The target is a substrate-binding domain-containing protein from Hyphomicrobiales, possibly one domain of a longer chain. Proteins of this kind typically recognize small molecules.

Target sequence: MREGDPLMDSSVLFREFFGLFCGPRHPLFGIKNIAPEALSGQPSVSFQTEIENGPPYLVRQLRERVDLQSEPDGVSANLPEVRRMIVNGLGIDALPVHVARRDVDAGLLWQLPPWDELPQIDIHLVVNPRRSLNPAESAFLKALHEMITATPFRKRTYS

The binder is a minibinder of 63 residues, which begins here.

Starting binder sequence: MKLEDFGRDIIEKIKIKFTIDSPDEIKEKDINLRKKGDKILVSVDGDDDDDDPAIIIKFVPAN

In silico complex, binder last:
């Protein structure tokens, strides 16, 4: 009988944080020290899971903190496409800050408030110890565990 | 995006780590990601239809 005790081996792979971003054609692009109130009612785009009915996501809470336009002008289930919509000026949305960093450095994205207390997501590797693994899966997990052992958690925290 | 797409970004990062830091035992194999509820099921060079998944990626919100 196992339905009440699913003990799994769990390891944290990465930690990441979400911020709000706009592209170069947005009126707030490049402005420092923007007040969060400036985001109120601004056009937004949305990742598909942010608008599906279900438990609140931390990203949805971030959008609500600054009162973004609740009905997005664009929706996609594809993270690179959402990023492209933001870059091309369709609206504001959340991205993982480390994913956006190259575009920020290139002048294609600009991070908007809030600056502190950003939503945090931990990405866990969970393994069922009762299952047999094929050799490729064993090698995959071995490499992940070696990475975790060799890489201090601060180097796997993407702020 | 589906969680599958987010999981693909993670797997891409892991593939780069494999290529740079470890022997290439897995880079010739398919890594399959499939969403099931709030989890991403991972299979490598094997079947990916399983009610009792061996390897899972979970996203855990925190304050």
């Amino acid at each position: 009988m196992r339905e009440g005790d699913p003990l799994m081996d769990s390891s944290v792979l990465f930690r990441e944080f979400f911020g709000l971003f706009c592209g170069p054609r947005h009126p707030l692009f490049g402005i420092k020290n923007i007040a969060p109130e400036a985001l109120s009612g601004q056009p937004s785009v949305s990742f598909q899971t942010e608008i599906e009915n279900g438990p609140p996501y931390l990203v949805r809470q971030l959008r609500e903190r600054v009162d973004l336009q609740s009905e997005p002008d664009g929706v996609s289930a594809n993270l690179p496409e959402v990023r492209r919509m933001i870059v091309n000026g369709l609206g504001i949305d959340a991205l993982p800050v480390h994913v956006a960093r190259r575009d920020v450095d290139a002048g294609l994205l600009w991070q908007l408030p809030p600056w502190d207390e950003l939503p945090q997501i931990d990405i866990h590797l969970v393994v069922n110890p009762r299952r047999s693994l094929n050799p490729a899966e064993s090698a995959f997990l071995k490499a992940l565990h070696e990475m975790i052992t060799a890489t201090p958690f601060r180097k796997r925290t993407y702020s | 995006m589906k969680l599958e797409d987010f999981g693909r970004d993670i797997i891409e990062k892991i593939k780069i780590k494999f290529t740079i830091d470890s022997p290439d035992e897995i880079k010739e194999k398919d890594i399959n990601l499939r969403k099931k509820g709030d989890k991403i099921l991972v299979s490598v060079d094997g079947d990916d239809d399983d009610d009792d998944p061996a390897i899972i990626i979970k996203f855990v919100p925190a304050n």

Where does this binder sit? Its last strand runs beside a target strand, and the two backbones hydrogen-bond: binder Ile56, Lys58, Val60 and Ala62 pair with target Val126, His124, Asp122 and Gln120. Nearby, the target offers a greasy helical surface around Phe140, Leu141, Leu144 and Met147, touched by binder residues such as Phe18, Ile31, Val42 and Val44. A second greasy patch, Phe14 and Ile123, meets binder Ile10. The rim is more polar, with target His98, Asn128, Arg131 and Asn134.

Every structure and every verdict below comes from a computational model, not from an experiment, so whether any of these designs really binds is unknown. In each round, mutations are made to the baseline, the best design so far, and replace it only if the result is predicted to be better.

Consider Phe6Tyr + Lys58Gly + Pro61Tyr. Phe6, in strand 2, has no steady contact with the target. Lys58 pairs with His124 through its backbone and lies against Val126, while Pro61 touches Leu58. What happens when all three change?

Prediction: the trio is expected to hurt, and the baseline stays. The model gives no pose reliable enough to read new contacts from, so the contacts can't explain the loss or say which mutation matters.

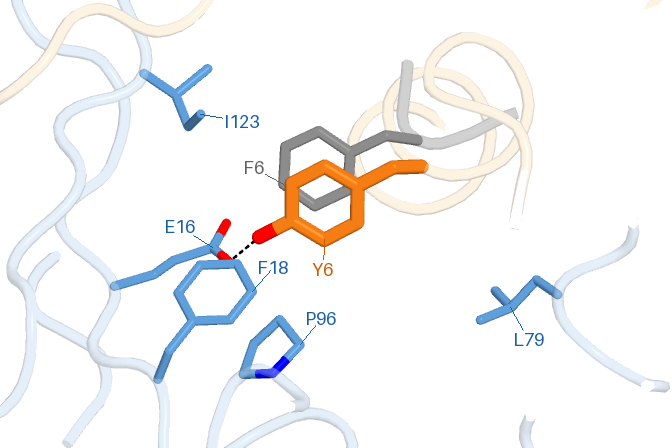
Phe6Tyr, with the old side chain in gray, the new one in orange and target residues including Glu16, Phe18 and Leu79 in blue. These views use one predicted model apiece and draw its polar contacts as dashes; the description keeps to bonds found in a majority of the models.

Now take Val42Trp + Lys58Asp + Phe59Val. Val42, in strand 6, rests on target Phe140. Lys58 is the strand residue just discussed, and its neighbor Phe59 covers Ile121 and Ile123. Can the site take a much larger side chain at 42, a reversed charge at 58 and a smaller side chain at 59?

Prediction: this is expected to hurt badly, so the baseline is unchanged. Again there is no trustworthy pose. One possible reason is size: Trp is far bulkier than Val and may not fit against Phe140. The other two mutations could matter as much.

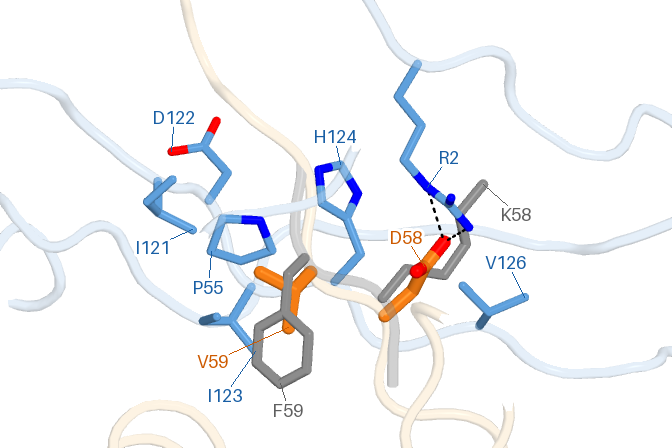
Phe59Val and Lys58Asp beside target Ile121, Ile123, His124 and Val126.

What about Phe18Val + Ile57Thr + Phe59Leu? Phe18, in strand 3, covers target Phe140. Ile57, in the last strand, only grazes Leu13, Ile123, His124 and Leu125. Phe59 still covers Ile121 and Ile123.

Prediction: a large loss is expected, and the baseline holds. No dependable pose emerges here either. Val18 is smaller than Phe and probably covers less of Phe140, but the round can't separate that from the changes at 57 and 59.

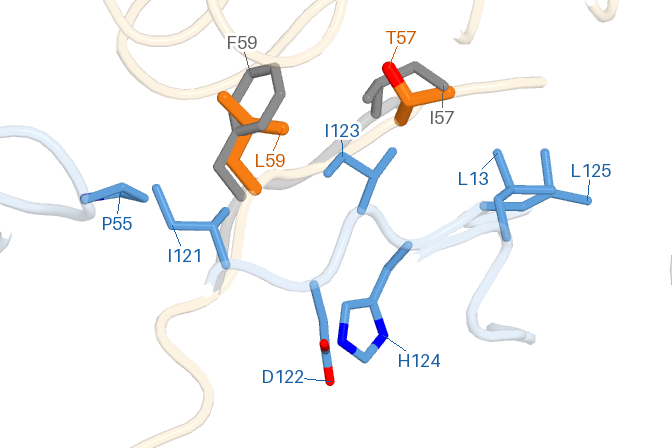
Phe59Leu and Ile57Thr beside target Leu13, Ile121, Ile123 and Leu125.

Here is a single mutation, Ser22Leu. Ser22 sits in strand 4 and makes no steady contact. Does a greasy side chain find anything to do there?

Prediction: it is expected to help, and Leu22 joins the baseline. The binder settles into a shifted pose in which Leu22 lies against target Phe140. Val42 gives up its own contact with Phe140, and Asp52 loses a hydrogen bond to Asn128. The likely gain is a greasy side chain, in place of a polar one, on a greasy surface.

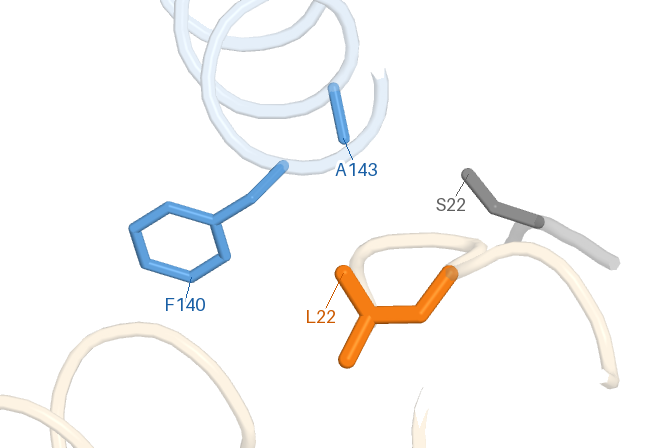
Ser22Leu near target Phe140 and Ala143, with the old binder laid onto the new pose.

Two residues earlier in the same strand, Ile20 lightly touches target Ala143 and Leu144. Would its isomer do better, as Ile20Leu?

Prediction: no real difference is expected, so the baseline keeps Ile20. Leu20 does rest more firmly on Ala143 and Leu144, and Lys17 picks up a contact with His98. The two side chains are equally large and equally greasy, which may be why so little changes.

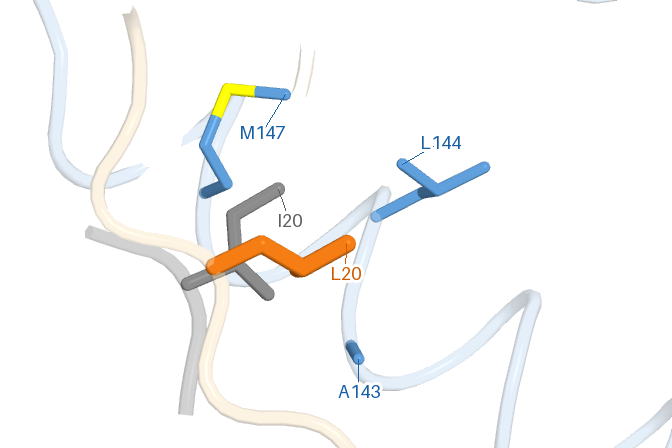
Ile20Leu beside target Ala143, Leu144 and Met147.

Next come Arg8Leu + Ile11Tyr + Ala62Leu. Arg8, in strand 2, and Ile11, in a loop, have no steady contacts. Ala62, near the end of the last strand, pairs with Gln120 through its backbone and also touches that residue. Is there something to gain at all three?

Prediction: together they are expected to help, and all three enter the baseline. After another shift in pose, Leu8 meets target Phe14, and Leu62 keeps its pairing while reaching Asp122 as well. Tyr11 still has no steady partner. Elsewhere, Glu12 gains Phe47 and Lys13 gains a salt bridge with Glu50, while Lys58 leaves Val126. Leu8 plausibly adds greasy cover over Phe14, though the credit belongs to the set.

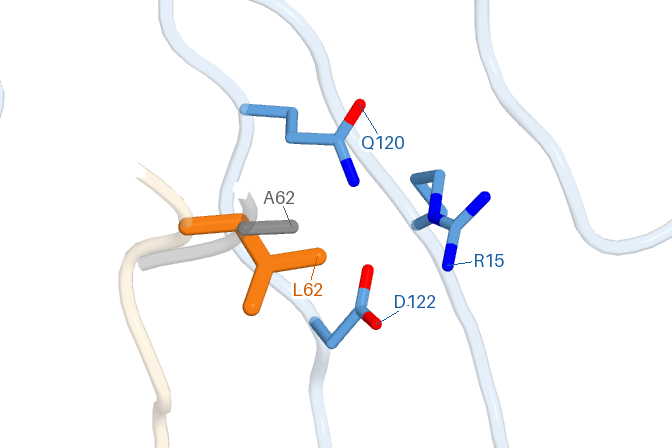
Ala62Leu beside target Arg15, Gln120 and Asp122.

Look now at Glu12Asp + Lys15Thr + Ile20Leu. In the baseline, Glu12 lies against target Phe47 and hydrogen-bonds Thr49. Lys15, in strand 3, forms backbone hydrogen bonds to Glu16 and His98 and covers Leu79 and Val99. Ile20 now rests on Phe140. Do shorter side chains at 12 and 15 cost too much?

Prediction: the combination is expected to help, and it becomes the baseline. Asp12 keeps Phe47 but not Thr49, and Thr15 keeps only the backbone bond to His98. Leu20 touches Phe140, Ala143 and Leu144. That broader greasy contact may contribute, but Ile20Leu alone made no difference earlier, so the gain can't be pinned on it.

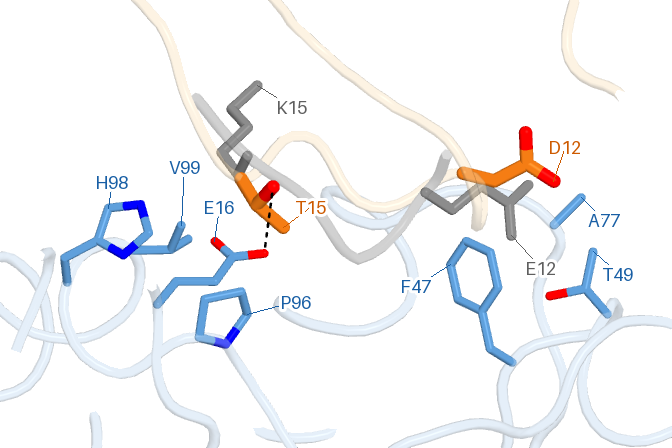
Lys15Thr and Glu12Asp near target Phe47, Thr49, His98 and Val99.

Ile57 now lies against target Leu13. Suppose it alone becomes polar, as Ile57Gln. Does the strand tolerate it?

Prediction: it is expected to hurt, and the baseline remains. Gln57 still touches Leu13, but Leu8 loses Phe14, and both Asp12 and Lys13 lose Phe47. A polar side chain is probably a poorer match for greasy Leu13.

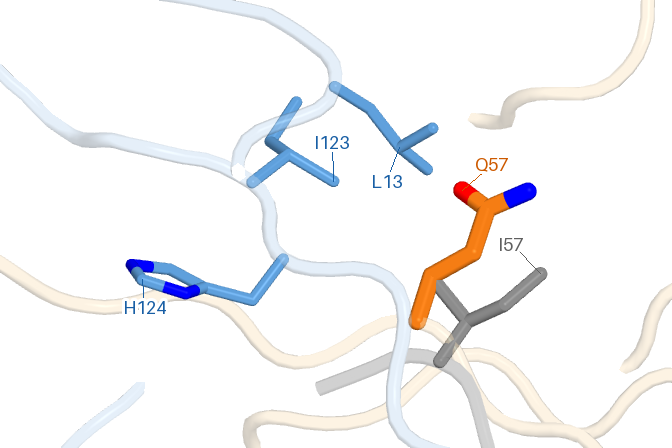
Ile57Gln beside target Leu13, Ile123 and His124.

Try Ile16Phe + Lys17Arg + Lys58Arg. Ile16, in strand 3, touches target Phe14, Glu16, Ile123 and Tyr158. Lys17 merely grazes Tyr158, and Lys58 holds its backbone pairing with His124. Do a bulkier greasy residue and two swaps that keep their charge strengthen the site?

Prediction: they are expected to hurt, so nothing is carried forward. Phe16 keeps Phe14 and Ile123 but drops Glu16 and Tyr158, and Leu8 loses Phe14. Arg17 gains a backbone hydrogen bond to Tyr158, and Arg58 gains Val126. Phe16 may simply be too large for the space Ile fills.

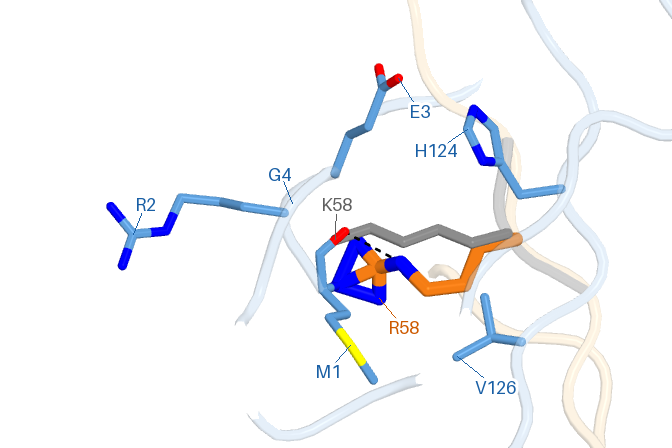
Lys58Arg beside target Arg2, His124 and Val126.

How about Leu8Met + Ile16Tyr + Asp50Tyr? Leu8 touches target Phe14, and Ile16 has the four partners just named. Asp50, in a loop, forms a salt bridge with Arg131.

Prediction: this set is expected to hurt, and the baseline stands. Tyr16 does gain a hydrogen bond to Glu16, but Met8 and Tyr50 have no steady contacts. Tyr carries no negative charge to pair with Arg131, a likely part of the cost.

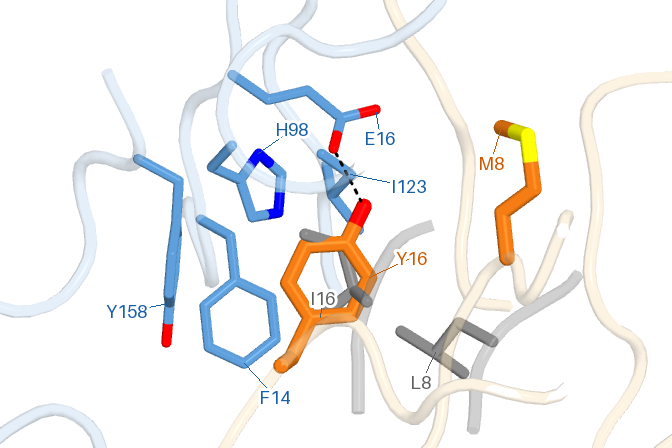
Ile16Tyr and Leu8Met near target Phe14, Glu16, Ile123 and Tyr158.

Can more greasy bulk help with Leu8Phe + Ala54Leu + Ile57Leu? Leu8 meets target Phe14 and Ile57 meets Leu13. Ala54, in a loop, pairs with Asn128 through its backbone and touches Arg131 and Leu133.

Prediction: it is expected to hurt, leaving the baseline as it was. Leu54 adds Glu137 to its contacts and Leu57 turns to Leu125, but Phe8 finds no steady partner. Ile55 also trades Leu133 and Glu137 for Phe140. Phe8 may be too bulky to sit where Leu8 does, though the other two mutations remain suspects.

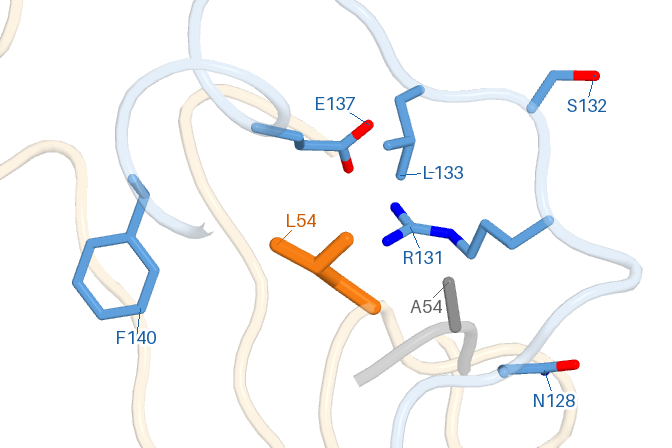
Ala54Leu beside target Asn128, Arg131, Leu133 and Glu137.

What if side chains shrink instead, with Leu20Ala + Asp50Asn + Phe59Leu? Leu20 spans target Phe140, Ala143 and Leu144, Asp50 holds Arg131, and Phe59 covers Ile121 and Ile123.

Prediction: the trio is expected to hurt, and the baseline is kept. Leu59 still covers both isoleucines. Ala20, however, loses all its steady contacts, and Asn50 hardly reaches Arg131. Ala is probably too small to cover the greasy helix.

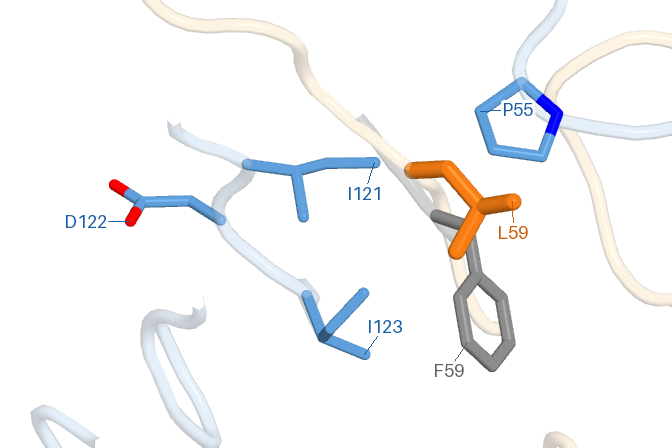
Phe59Leu beside target Pro55, Ile121 and Ile123.

Two of these mutations return in new company: Lys35Arg + Ile57Leu + Phe59Leu. Lys35, in strand 5, has no steady contact, Ile57 rests on target Leu13, and Phe59 on Ile121 and Ile123. Does the new grouping change the verdict?

Prediction: yes, it is expected to help, and all three enter the baseline. Arg35 only grazes Ile51, Leu57 moves to Leu125, and Leu59 keeps Ile123 alone. The striking change is at Tyr11, which now touches Phe47, hydrogen-bonds Glu16 and pairs with Leu79 through its backbone. A side chain both aromatic and polar suits that mix of partners, but why these mutations bring it into place isn't clear from the contacts.

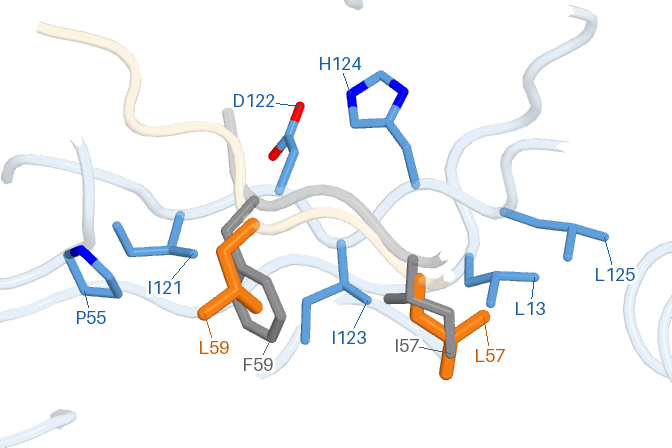
Phe59Leu and Ile57Leu beside target Leu13, Ile121, Ile123 and Leu125.

Consider Asp50Arg + Ile55Tyr + Lys58Val. Asp50 has its salt bridge with target Arg131, Ile55 covers Leu133 and Glu137, and Lys58 pairs with His124 through its backbone. Could wider contact make up for a reversed charge?

Prediction: the set is expected to hurt badly, and the baseline stays put. Tyr55 spreads over Leu125, Val127, Leu133, Phe140 and Leu141, and Val58 keeps its pairing and gains Val126. But Arg50 sits close to Arg131, where like charges should repel. That is a likely contributor, not an isolated cause.

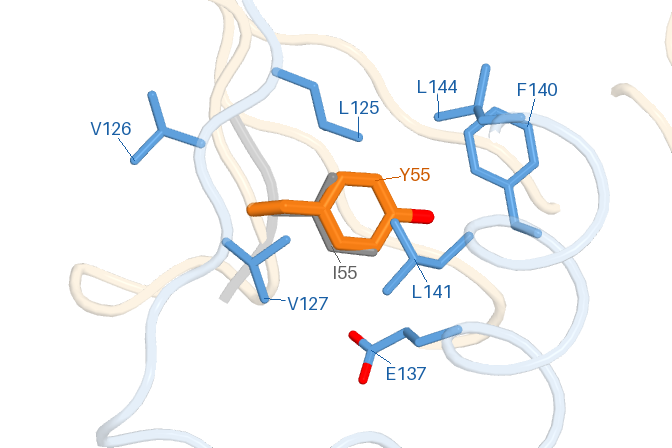
Ile55Tyr beside target Leu125, Val127, Phe140 and Leu141.

At the edge, loop residue Asp38 lightly touches target Ile51 and Asn53. Does losing its charge matter, as Asp38Asn?

Prediction: no change is expected either way, so Asp38 stays in the baseline. Asn38 grazes Ile51 and Glu52 instead. With contacts this light before and after, there is probably little at stake.

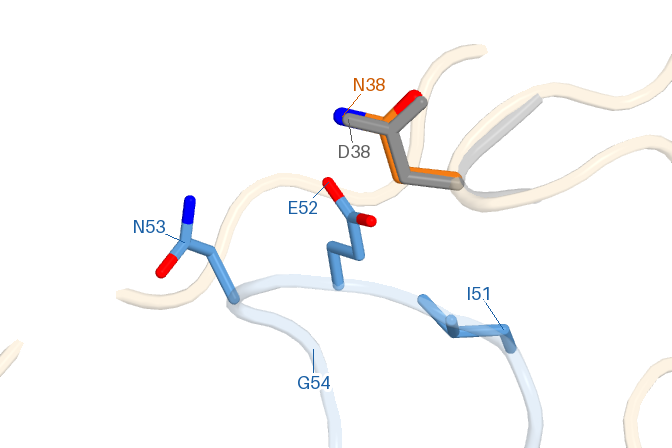
Asp38Asn near target Ile51, Glu52 and Asn53.

In the last strand, Val60 pairs with target Asp122 through its backbone and touches His124. Is there room for slightly more, as Val60Ile?

Prediction: it is expected to leave the design about where it was, and Val60 is retained. Ile60 keeps the same pairing and the same contact. The two side chains are alike in character and close in size, which fits the result.

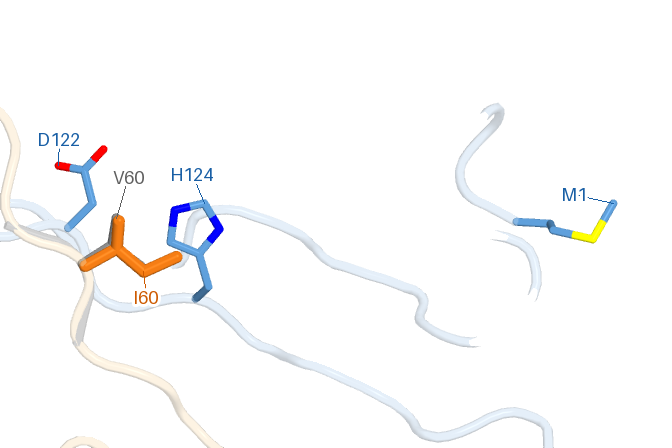
Val60Ile beside target Asp122 and His124.

Then there is Asp12Glu + Val44Gln + Val60His. Asp12 now hydrogen-bonds target Asn78. Val44, in strand 6, hydrogen-bonds Asn134 through its backbone and covers Ala136, Glu137 and Phe140. Val60 is as before. Do more polar side chains suit these places?

Prediction: they are expected to hurt a great deal, and the baseline survives. His60 keeps Val60's contacts, but Glu12 only grazes its surroundings. Gln44 bonds Asn134 through its side chain and keeps Ala136, losing Glu137 and Phe140. A polar side chain is probably a poor cover for Phe140, though three mutations share the blame.

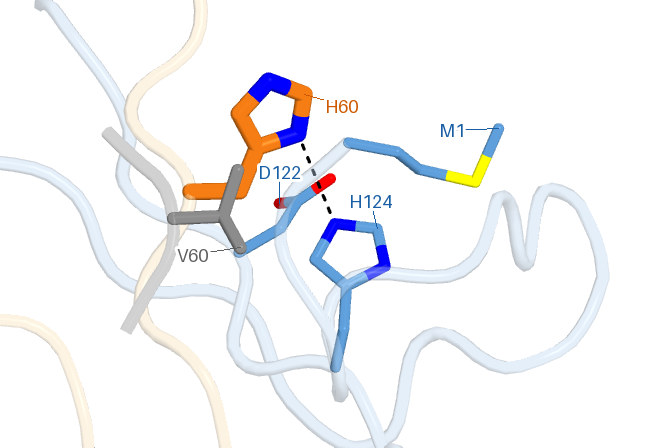
Val60His beside target Asp122 and His124.

Finally, Leu8Ile + Ile16Met + Leu20Ala. Leu8 touches target Phe14 and Ile123, Ile16 touches Phe14 and Tyr158, and Leu20 covers Phe140, Ala143 and Leu144. Can greasy substitutes stand in for all three?

Prediction: they are expected to hurt, so the baseline is not replaced. The pose shifts, Ile8 moves to Leu79, and Met16 and Ala20 have no steady contacts. Tyr11 also loses Glu16, Pro55 and its pairing with Leu79. Ala20 is again probably too small to reach the helix.

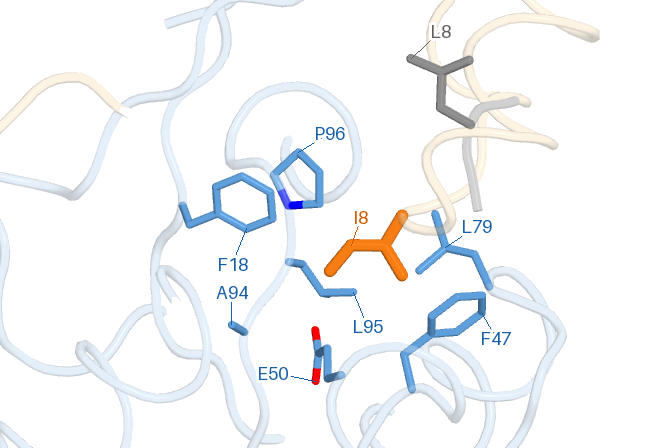
Leu8Ile near target Phe18, Phe47 and Leu79, with the old binder laid onto the new pose.

Which design is best overall? It is the one that gains Lys35Arg + Ile57Leu + Phe59Leu on top of the earlier accepted mutations. It is predicted to be far better than the start, with a confidently modelled interface.

Final binder sequence: MKLEDFGLDIYDKITIKFTLDLPDEIKEKDINLRRKGDKILVSVDGDDDDDDPAIILKLVPLN

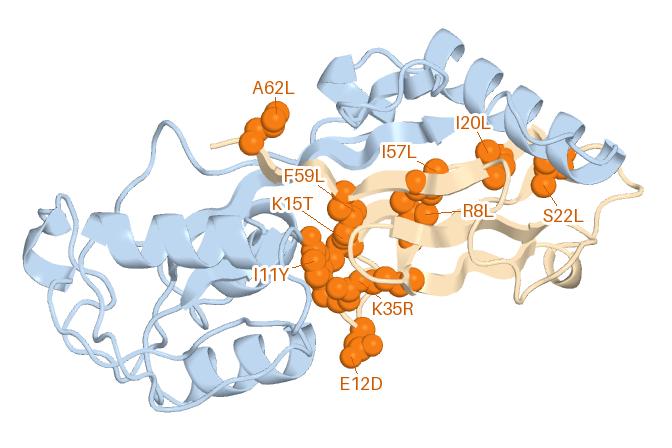
The whole final complex, with the target in pale blue, the binder in pale orange and the side chains that differ from the start as orange spheres.

So what does this target want from a binder? The predictions favor a last strand that pairs with the target's strand from Gln120 to Val126, through the backbones of binder residues 56, 58, 60 and 62. Pairing isn't enough, though, since several weaker designs keep it. Lys58 is the safe choice, because every round that replaces it loses, always in company. Val60 can become Ile at no predicted cost.

Against the greasy helix around Phe140, the predictions favor Leu at 22, the one gain shown by a single mutation. They also favor Leu at 20, where Ala loses in both its rounds, and Val at 44. Near Phe14, Leu8 and Ile16 are best left alone: none of the substitutes tried does better, though all were tested in groups.

Position 57 should stay greasy, as Gln alone is predicted to hurt. Leu appears there in one better and one worse design, and Leu59 has a similarly mixed record, so neither is a sure gain. Tyr11 suits its mixed surroundings of Glu16, Phe47 and Leu79 once the pose allows it. Asp50 should keep its negative charge opposite Arg131, since Tyr, Asn and Arg all appear in losing groups. What to avoid, then, is polar side chains over the greasy patches, side chains too small to cover the helix, and positive charge beside Arg131.